# Editing a minibinder against a four helix bundle protein

The binder in this study covered a largely helical surface of a four helix bundle protein from Kiritimatiellota. Along that surface, nonpolar side chains alternated with histidines and positively charged residues. All structures were predicted and all binding outcomes inferred from them, with nothing measured.

Target sequence (possibly one domain of the protein): MNVDPFHLNRPVHLARRDVFYEQAKQLIQELPTHKDLEDQHETVLKALALFQDALHHANAANQSNETTDKDLRFSYFLDACVDNTQSITRMLRRQRSVNSKDSNLTTFLGSEDTSAKMATHYRRCAAHILKGTLHLLSHAEAPYHHLQQLTFDAMTSDERARYEKARKHLLTAEQN

Starting minibinder, 63 residues: MIDEKFKKRLEKAKTFDEIFEAMDDYLNEVEEKYPDDDVKMAALAAKGLKLFVEALIKVKESQ

Backbone model:
Amino acid sequence: MNVDPFHLNRPVHLARRDVFYEQAKQLIQELPTHKDLEDQHETVLKALALFQDALHHANAANQSNETTDKDLRFSYFLDACVDNTQSITRMLRRQRSVNSKDSNLTTFLGSEDTSAKMATHYRRCAAHILKGTLHLLSHAEAPYHHLQQLTFDAMTSDERARYEKARKHLLTAEQN
Amino acid sequence: MIDEKFKKRLEKAKTFDEIFEAMDDYLNEVEEKYPDDDVKMAALAAKGLKLFVEALIKVKESQ
Repeated sequence: MNVDPFHLNRPVHLARRDVFYEQAKQLIQELPTHKDLEDQHETVLKALALFQDALHHANAANQSNETTDKDLRFSYFLDACVDNTQSITRMLRRQRSVNSKDSNLTTFLGSEDTSAKMATHYRRCAAHILKGTLHLLSHAEAPYHHLQQLTFDAMTSDERARYEKARKHLLTAEQN
Repeated sequence: MIDEKFKKRLEKAKTFDEIFEAMDDYLNEVEEKYPDDDVKMAALAAKGLKLFVEALIKVKESQ
């Protein structure tokens, strides 16, 4: 009888996927409350790392032959979250450079007027990307909240115990 | 497709002003076509920004 090694690790990977996704989601939802550009940039960088970790563990869990179509859709959604958050990160970094008096961007572009035009387009794109990211999170909660519950309900008692232990470990470590 | 049209226009651009005009026209067109599709607008804005920055670098390096 062959044991699927990916099945044995699946509950831990799912717990990490779920915790990291929820943490990234919370950080993105906090973005409108930040007034300082530096705080926004730090928050987006943290959210990006968490979405990337969530995607990594989702893909690891998806190596199991128990993977459903809904699990695959969630991974595609996490990939979109990563892409959108990367774009926000790049825009915020570029906006910081444009706002600096000692910016190499003004030297690169050859004028302050040209740098201001670039900054305007960055802000316009950032607004769309932020709005779209918030839309994804607000609409994604219901279907993927049910997905996580359905996946958890399909687990054996032993798998649920491993899931909850991994989840508790992550949440306790963050609080400390 | 709107993003392919933008990409081809950027490939022909020789000055920063041509790139800025193309970007403005692109974002106006995206906003007109997808005013209620926040996800599609975010995706097109992200792709457009990437192409915009690449075009600026290309023109600067050709000077």

The binder's second helix lay along target residues from Leu109 to His128. Its third helix ran from target His135 and Leu136, past Cys125 and Met91, to Phe108. Throughout, residues numbered up to 63 belong to the binder and higher numbers to the target. Each variant was built on, and compared with, the best design so far, called the parent sequence.

## 1. F20E

Phe20, in the binder's second helix, rested against target Thr114, Lys117, Met118 and His121. Replacing it with glutamate made no appreciable difference in the prediction, and the parent sequence stayed. Glu20 gave up Thr114 and Met118 but hydrogen-bonded to His121, so a polar gain may have offset lost packing.

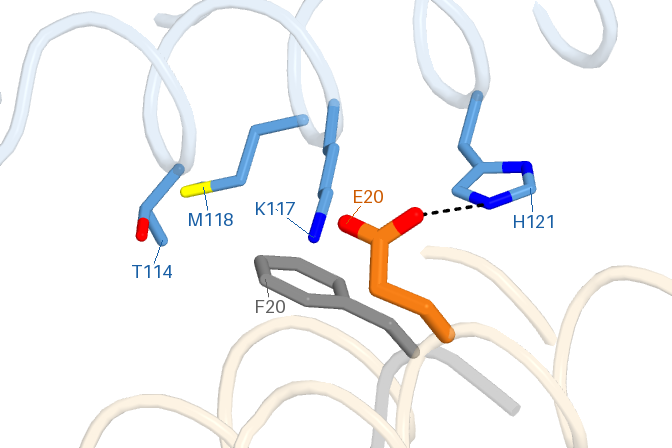
F20E beside Thr114, Lys117, Met118 and His121, with the old side chain gray, the new one orange and target residues blue. Dashes in these pictures mark polar contacts in a single prediction; the text follows the consensus of the predictions, so the two can differ.

## 2. D24Q, E31S, V39M

Binder Asp24 and Glu31 both formed salt bridges with target Arg124, and Glu31 also hydrogen-bonded to His128. Val39, in the third helix, touched His135 and Leu136. Editing all three was expected to reduce affinity sharply. No reliable binding arrangement emerged. Removing the negative charges around Arg124 is a plausible cause, although the longer Met39 may have contributed.

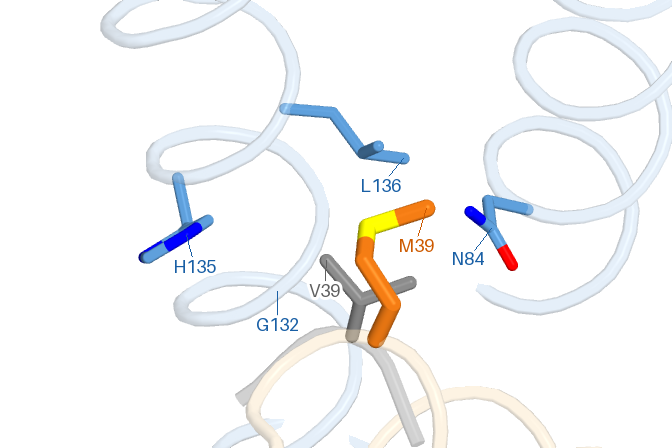
V39M, superimposed on the parent's pose, near target Gly132, His135 and Leu136.

## 3. D38E, M41F, A42E

In the third helix, Asp38 paired with target Lys131 and touched His135, Met41 met His128, and Ala42 sat against Ile129. The calculation strongly disfavored this variant and could not place it with confidence. Glu42 may have forced a large, charged group against nonpolar Ile129, but the edits could not be judged separately.

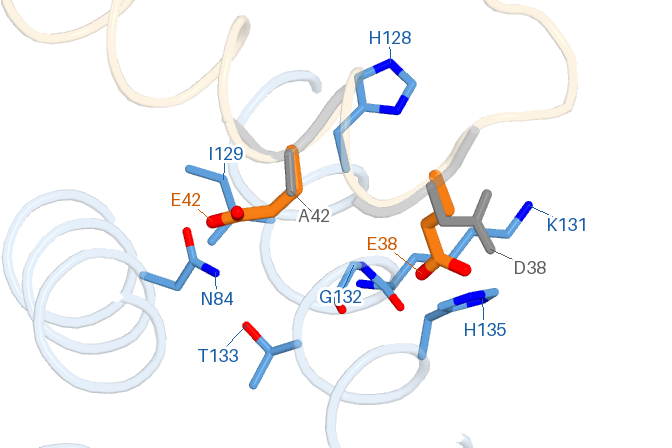
D38E and A42E, overlaid on the parent's pose, with target His128, Ile129, Lys131 and His135.

## 4. L49F

Leu49, midway along the third helix, nestled among target Met91, Tyr122 and Cys125. With phenylalanine there, the design underperformed in silico and was dropped. The ring reached the same residues, while binder Val53 lost touch with Tyr122. In these surroundings, the extra bulk apparently brought no new partners.

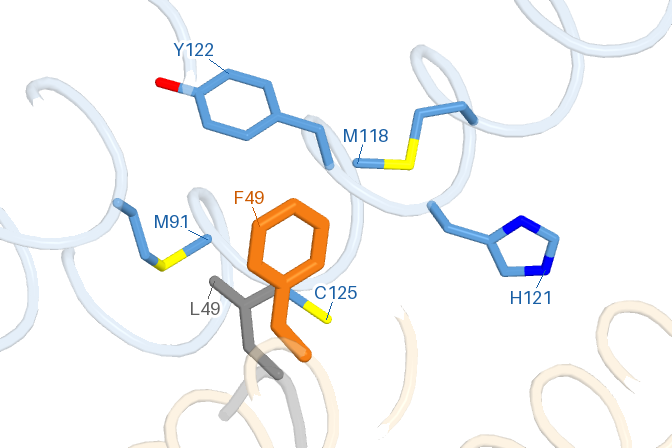
L49F among target Met91, Met118, His121, Tyr122 and Cys125.

## 5. D24E, L49F, F52L

Here L49F was joined by edits to Asp24, a partner of target Arg124, and Phe52, which lay on Met118 and His121. The combination came out ahead in the prediction and became the parent sequence.

Glu24 kept the salt bridge and also reached His121. Phe49 now extended to Met118 and His121, which Leu52 still touched, although Val39 lost His135 and Val53 lost Tyr122. Since L49F alone had fared worse, its companions evidently mattered. Perhaps the smaller Leu52 made room for the ring one helical turn away, though Glu24 could also have helped.

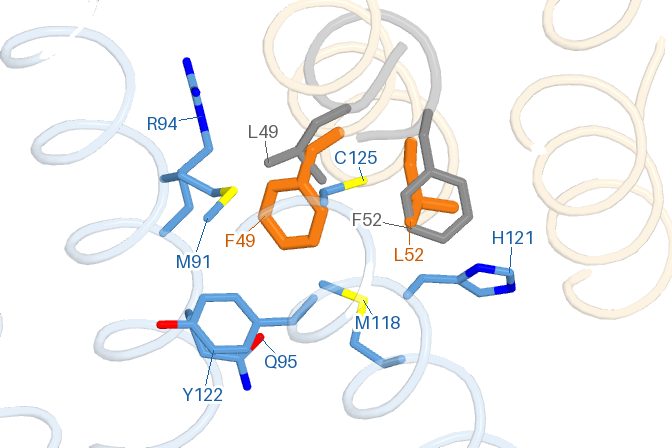
L49F and F52L facing target Met91, Met118, His121, Tyr122 and Cys125.

## 6. A46L, K60R

Binder Ala46 touched target Ile129. Lys60, near the end of the third helix, leaned on Phe108 and hydrogen-bonded to its backbone. This pair of edits was expected to reduce affinity and was not kept. Leu46 found no partner beyond Ile129, and Arg60 stayed on Phe108 without the hydrogen bond. Either crowding at position 46 or the missing bond might have been responsible.

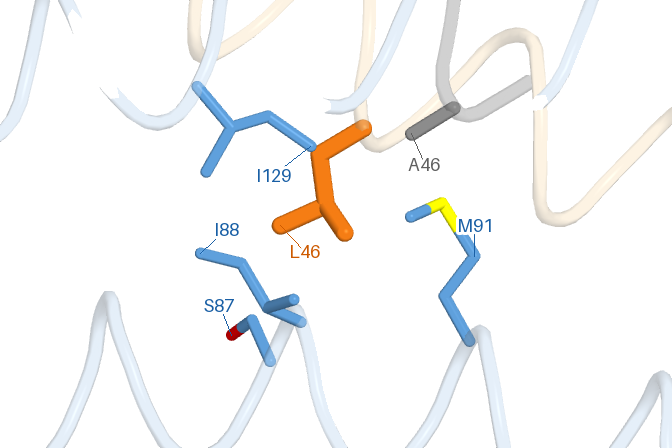
A46L near target Ser87, Ile88, Met91 and Ile129.

## 7. L27P

Leu27 lay against target Arg124 and Cys125 from within the second helix. The proline variant fell far behind in the prediction, with no dependable complex. Proline lacks the backbone amide hydrogen that a helix needs, so it probably distorted the segment carrying Glu24, Asn28 and Glu31, all partners of Arg124.

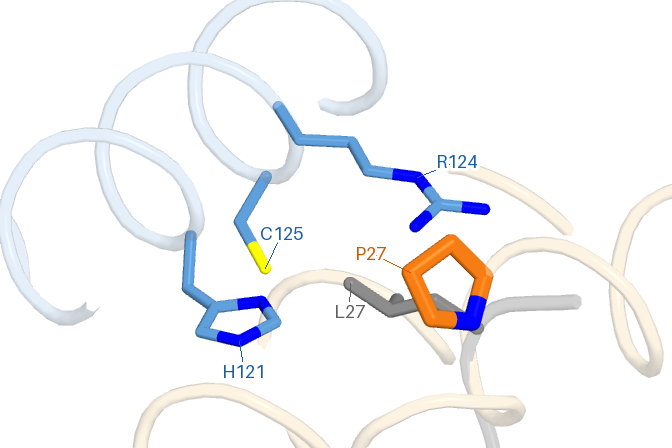
L27P, placed on the parent's pose, opposite target His121, Arg124 and Cys125.

## 8. D38E, A45V

These edits lengthened Asp38, the partner of target Lys131, and enlarged Ala45, which faced Cys125 and His128. The variant underperformed badly in silico. Glu38 exchanged the salt bridge for a hydrogen bond to His135. Val45 reached Ile129, but Ala42 lost that residue and Phe49 lost Met118. The branched valine may have wedged the helices apart, and the broken charge pair may have added to the cost.

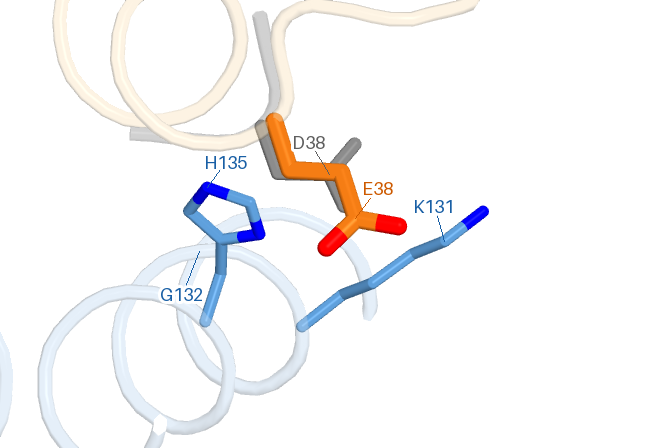
D38E beside target Lys131, Gly132 and His135.

## 9. L27I, A46R

Leu27, on target Arg124 and Cys125, became isoleucine, and Ala46, by Ile129, became arginine. The calculation disfavored the result. Arg46 added a hydrogen bond to target Asn84 and contact with Ser87, and Val39 regained His135. However, Ile27 lost Cys125, and Phe49 lost both Cys125 and Met118. Gains at the rim seemingly did not repay looser central packing.

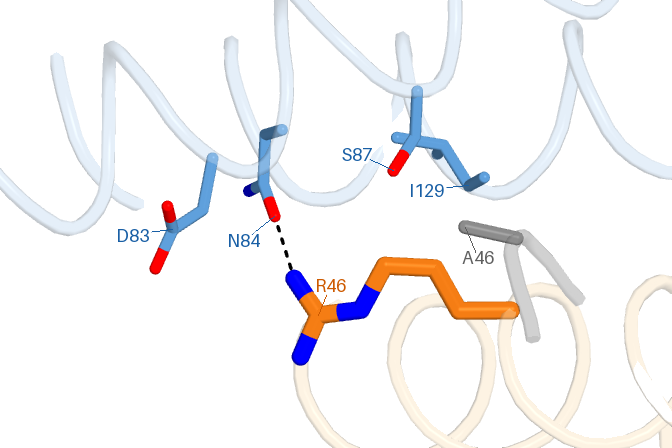
A46R with target Asp83, Asn84, Ser87 and Ile129.

## 10. K60R

This variant changed only Lys60, which contacted the side chain and backbone of target Phe108. It finished level with the parent sequence in the prediction and was not adopted. Arg60 preserved both interactions, and Val39 again touched His135. Arginine thus seemed an even substitute, which pointed to A46L as the likelier liability in variant 6.

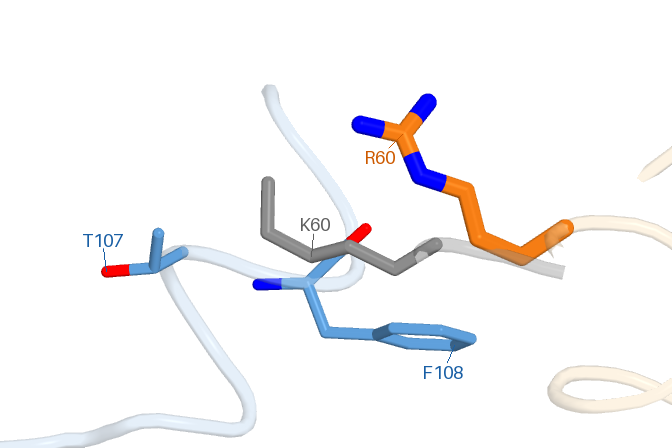
K60R next to target Thr107 and Phe108.

## 11. L56A, K60R

The same edit of Lys60, at target Phe108, was paired with trimming Leu56, which rested on Met118. Together they were expected to enhance affinity, and both entered the parent sequence. Ala56 only grazed Met118, while Arg60 held the backbone hydrogen bond. Because K60R alone had been neutral, L56A probably made the difference, at least alongside arginine. The contacts did not reveal why.

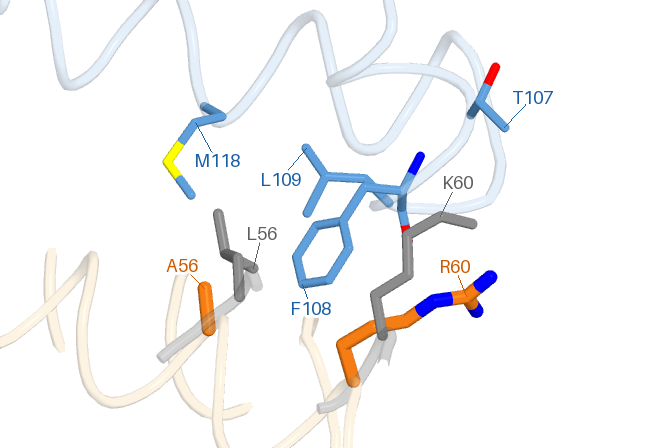
L56A and K60R with target Thr107, Phe108, Leu109 and Met118.

## 12. M41E, A46L, L52F

In this parent sequence, Met41 only brushed target His128, Ala46 was in marginal contact with Met91 and Ile129, and Leu52 lay on Met118 and His121. The edited design came out far behind in the prediction. Glu41 remained peripheral, Leu46 pressed on Ile129 and Phe52 kept the leucine's partners, but Ala45 lost Cys125. Added bulk on both sides of Phe49 may have prevented close seating.

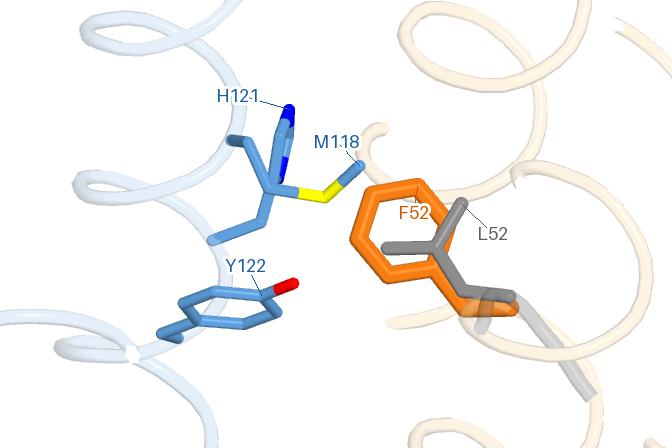
L52F against target Met118, His121 and Tyr122.

## 13. E24D, F49L, L52F

These edits reversed variant 5. Beforehand, Glu24 paired with target Arg124, Phe49 touched Met91, Arg94, Tyr122 and Cys125, and Leu52 met Met118 and His121. The reversal was strongly disfavored by the calculation. Asp24 and Phe52 retained their partners, while Leu49 fell short of Arg94. That small change hardly explained so large a drop, but the result supported keeping the trio together.

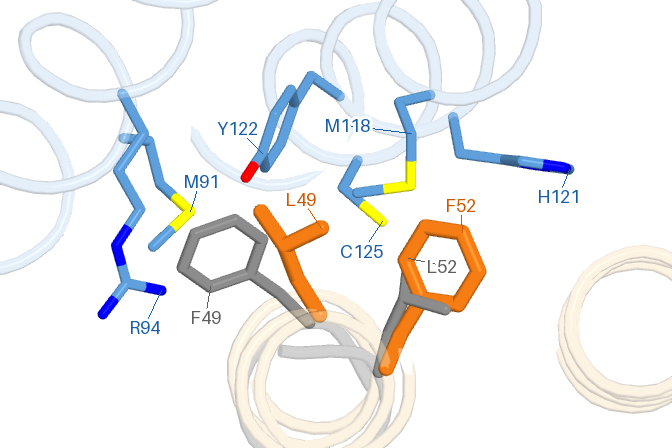
F49L and L52F near target Met91, Arg94, Met118, His121 and Tyr122.

## 14. F20E

Phe20 still lay across target Thr114, Lys117, Met118 and His121 when glutamate was tried again. This time the variant outperformed in silico and became the parent sequence.

Glu20 hydrogen-bonded to His121, including through a backbone interaction, and stayed on Lys117 and Met118. Binder Ile19 gained Met118, Glu24 gained His121, and Asp17 swapped a salt bridge with Lys117 for a hydrogen bond to Thr114. Meanwhile Phe16 lost Thr114 and Phe49 lost Cys125. The edit had been neutral in variant 1, so the intervening changes probably let the second helix settle differently.

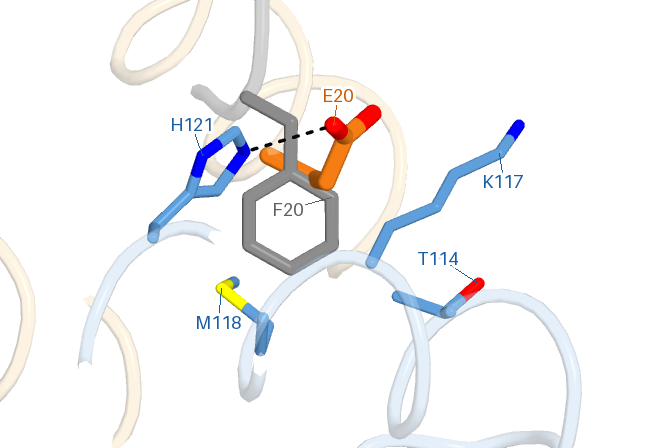
F20E amid target Thr114, Lys117, Met118 and His121.

## 15. D38Y, M41L

Asp38 was paired with target Lys131 and touching His135, and Met41 lay on His128. Editing both was expected to reduce affinity greatly. The new residues kept those neighbors, but uncharged tyrosine could not form the salt bridge. Elsewhere, Ala46 gained Ile129, Val39 lost His135, and Phe49 traded Arg90 for Cys125. The lost charge pair was a likely cause, though M41L was not tested alone.

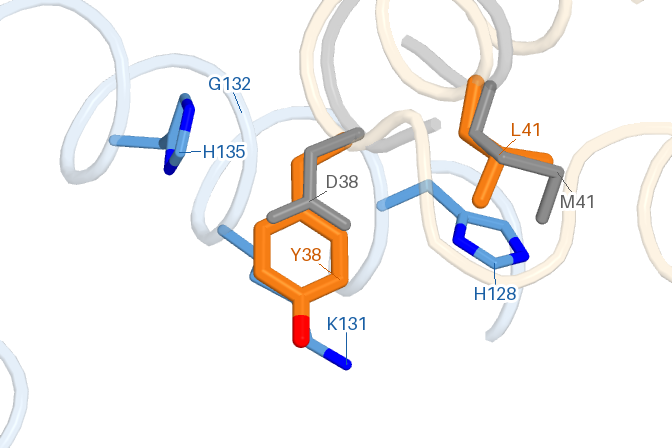
D38Y and M41L with target His128, Lys131, Gly132 and His135.

## 16. F16Y, E20F

Binder Phe16 sat against target Phe108, Leu109 and the loop residue Gly110, while Glu20 hydrogen-bonded to His121. The variant with aromatic replacements at both positions trailed far behind in the prediction. Tyr16 shifted to Leu109 and Thr114, and Phe20 could not supply the glutamate's hydrogen bonding. The contacts that Asp17, Ile19 and Glu24 had gained in variant 14 also vanished. Undoing F20E probably explained some of the loss, and Tyr16 may have added more.

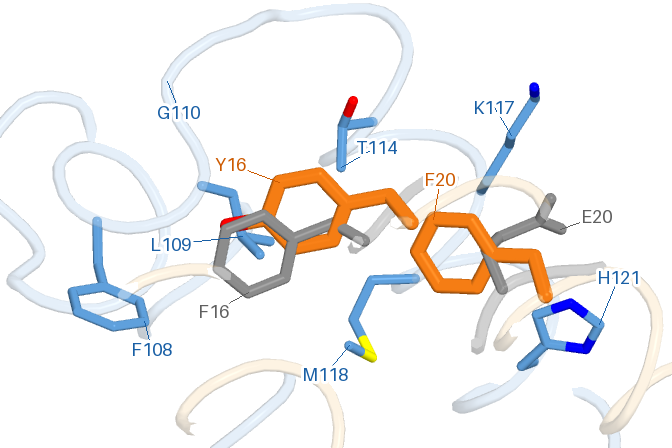
F16Y and E20F along target Phe108, Leu109, Gly110, Thr114, Met118 and His121.

## 17. V39S, I57W

Val39 touched target His135, and Ile57 barely reached Phe108. The calculation had no clear preference between this variant and the parent sequence, which was retained. Ser39 only skimmed His135, and Trp57 found no lasting partner. Both positions appeared to lie at the margins of the interface.

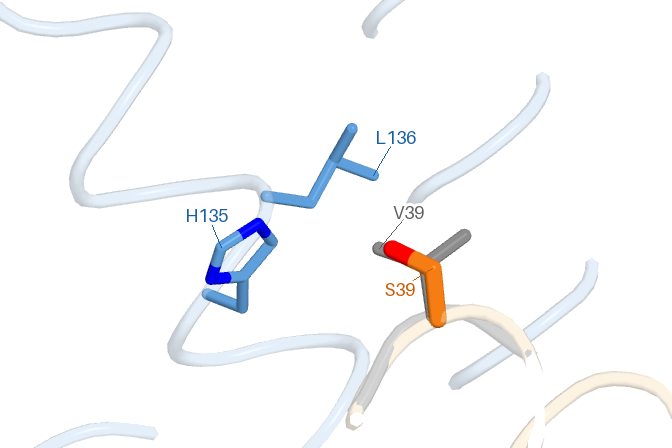
V39S near target His135 and Leu136.

## 18. I19Y, E24Y, R60Y

Tyrosines replaced Ile19 on target Met118, Glu24 on His121 and Arg60 on Phe108. This design underperformed by a wide margin in silico, and its placement was uncertain. The rings may have crowded the interface, and an acid near Arg124 was lost, but no single edit could be blamed.

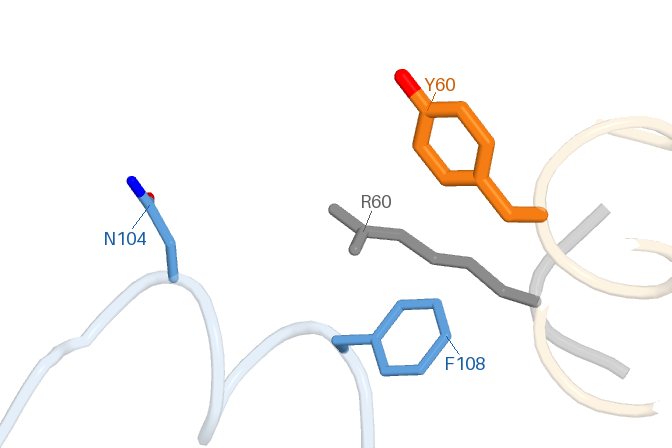
R60Y, superimposed on the parent's pose, beside target Asn104 and Phe108.

## 19. E20K, D38W

Glu20 hydrogen-bonded to target His121 beside Lys117, and Asp38 paired with Lys131. Replacing both was expected to reduce affinity severely, and no convincing complex was found. Lys20 would bring like charges together near Lys117, and Trp38 could not form a salt bridge, so either might have undermined the interface.

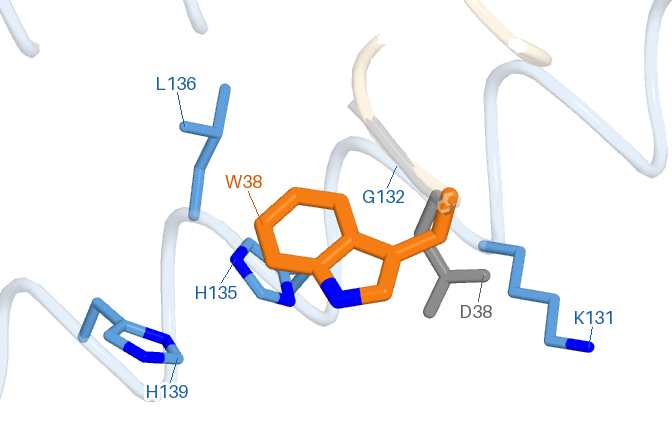
D38W, overlaid on the parent's pose, near target Lys131, His135, Leu136 and His139.

## The resulting design

Variant 14 was the best design overall, carrying F20E, D24E, L49F, F52L, L56A and K60R. It came out far ahead of the starting binder in the prediction, with a confidently modelled interface.

Final sequence: MIDEKFKKRLEKAKTFDEIEEAMEDYLNEVEEKYPDDDVKMAALAAKGFKLLVEAAIKVRESQ

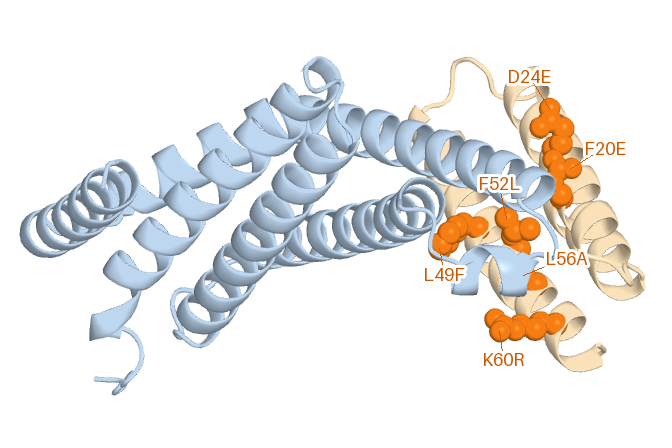
The final complex, with the target pale blue, the binder pale orange and side chains that differ from the start as orange spheres.

## What this target wants from a binder

The predictions favored acidic binder residues along the target's lysines, arginines and histidines. Glu20 hydrogen-bonded to His121, Glu24 lay against it, Glu31 and Asn28 engaged Arg124, and Asp38 paired with Lys131. Every variant that replaced Asp38 fared far worse, even with glutamate, though each carried other edits.

In the center, the calculation preferred an aromatic Phe49 against target Arg90, Met91, Arg94 and Tyr122, in company with Leu52 and Glu24. Small alanines at binder positions 42, 45 and 46 suited the surface around Cys125 and Ile129, as far as combined edits could show. Leu27 covered His121, Arg124 and Cys125. Near target Phe108, the favored design had Phe16, a small Ala56 and Arg60, with lysine at 60 comparable when tested alone. Positions 39 and 57 looked tolerant.

The predictions argued against proline within the second helix, removing acids that face the target's positive charges, and adding bulk where the helices lie close. They also favored judging an edit in context, since both L49F and F20E entered the best design only in combination with other changes.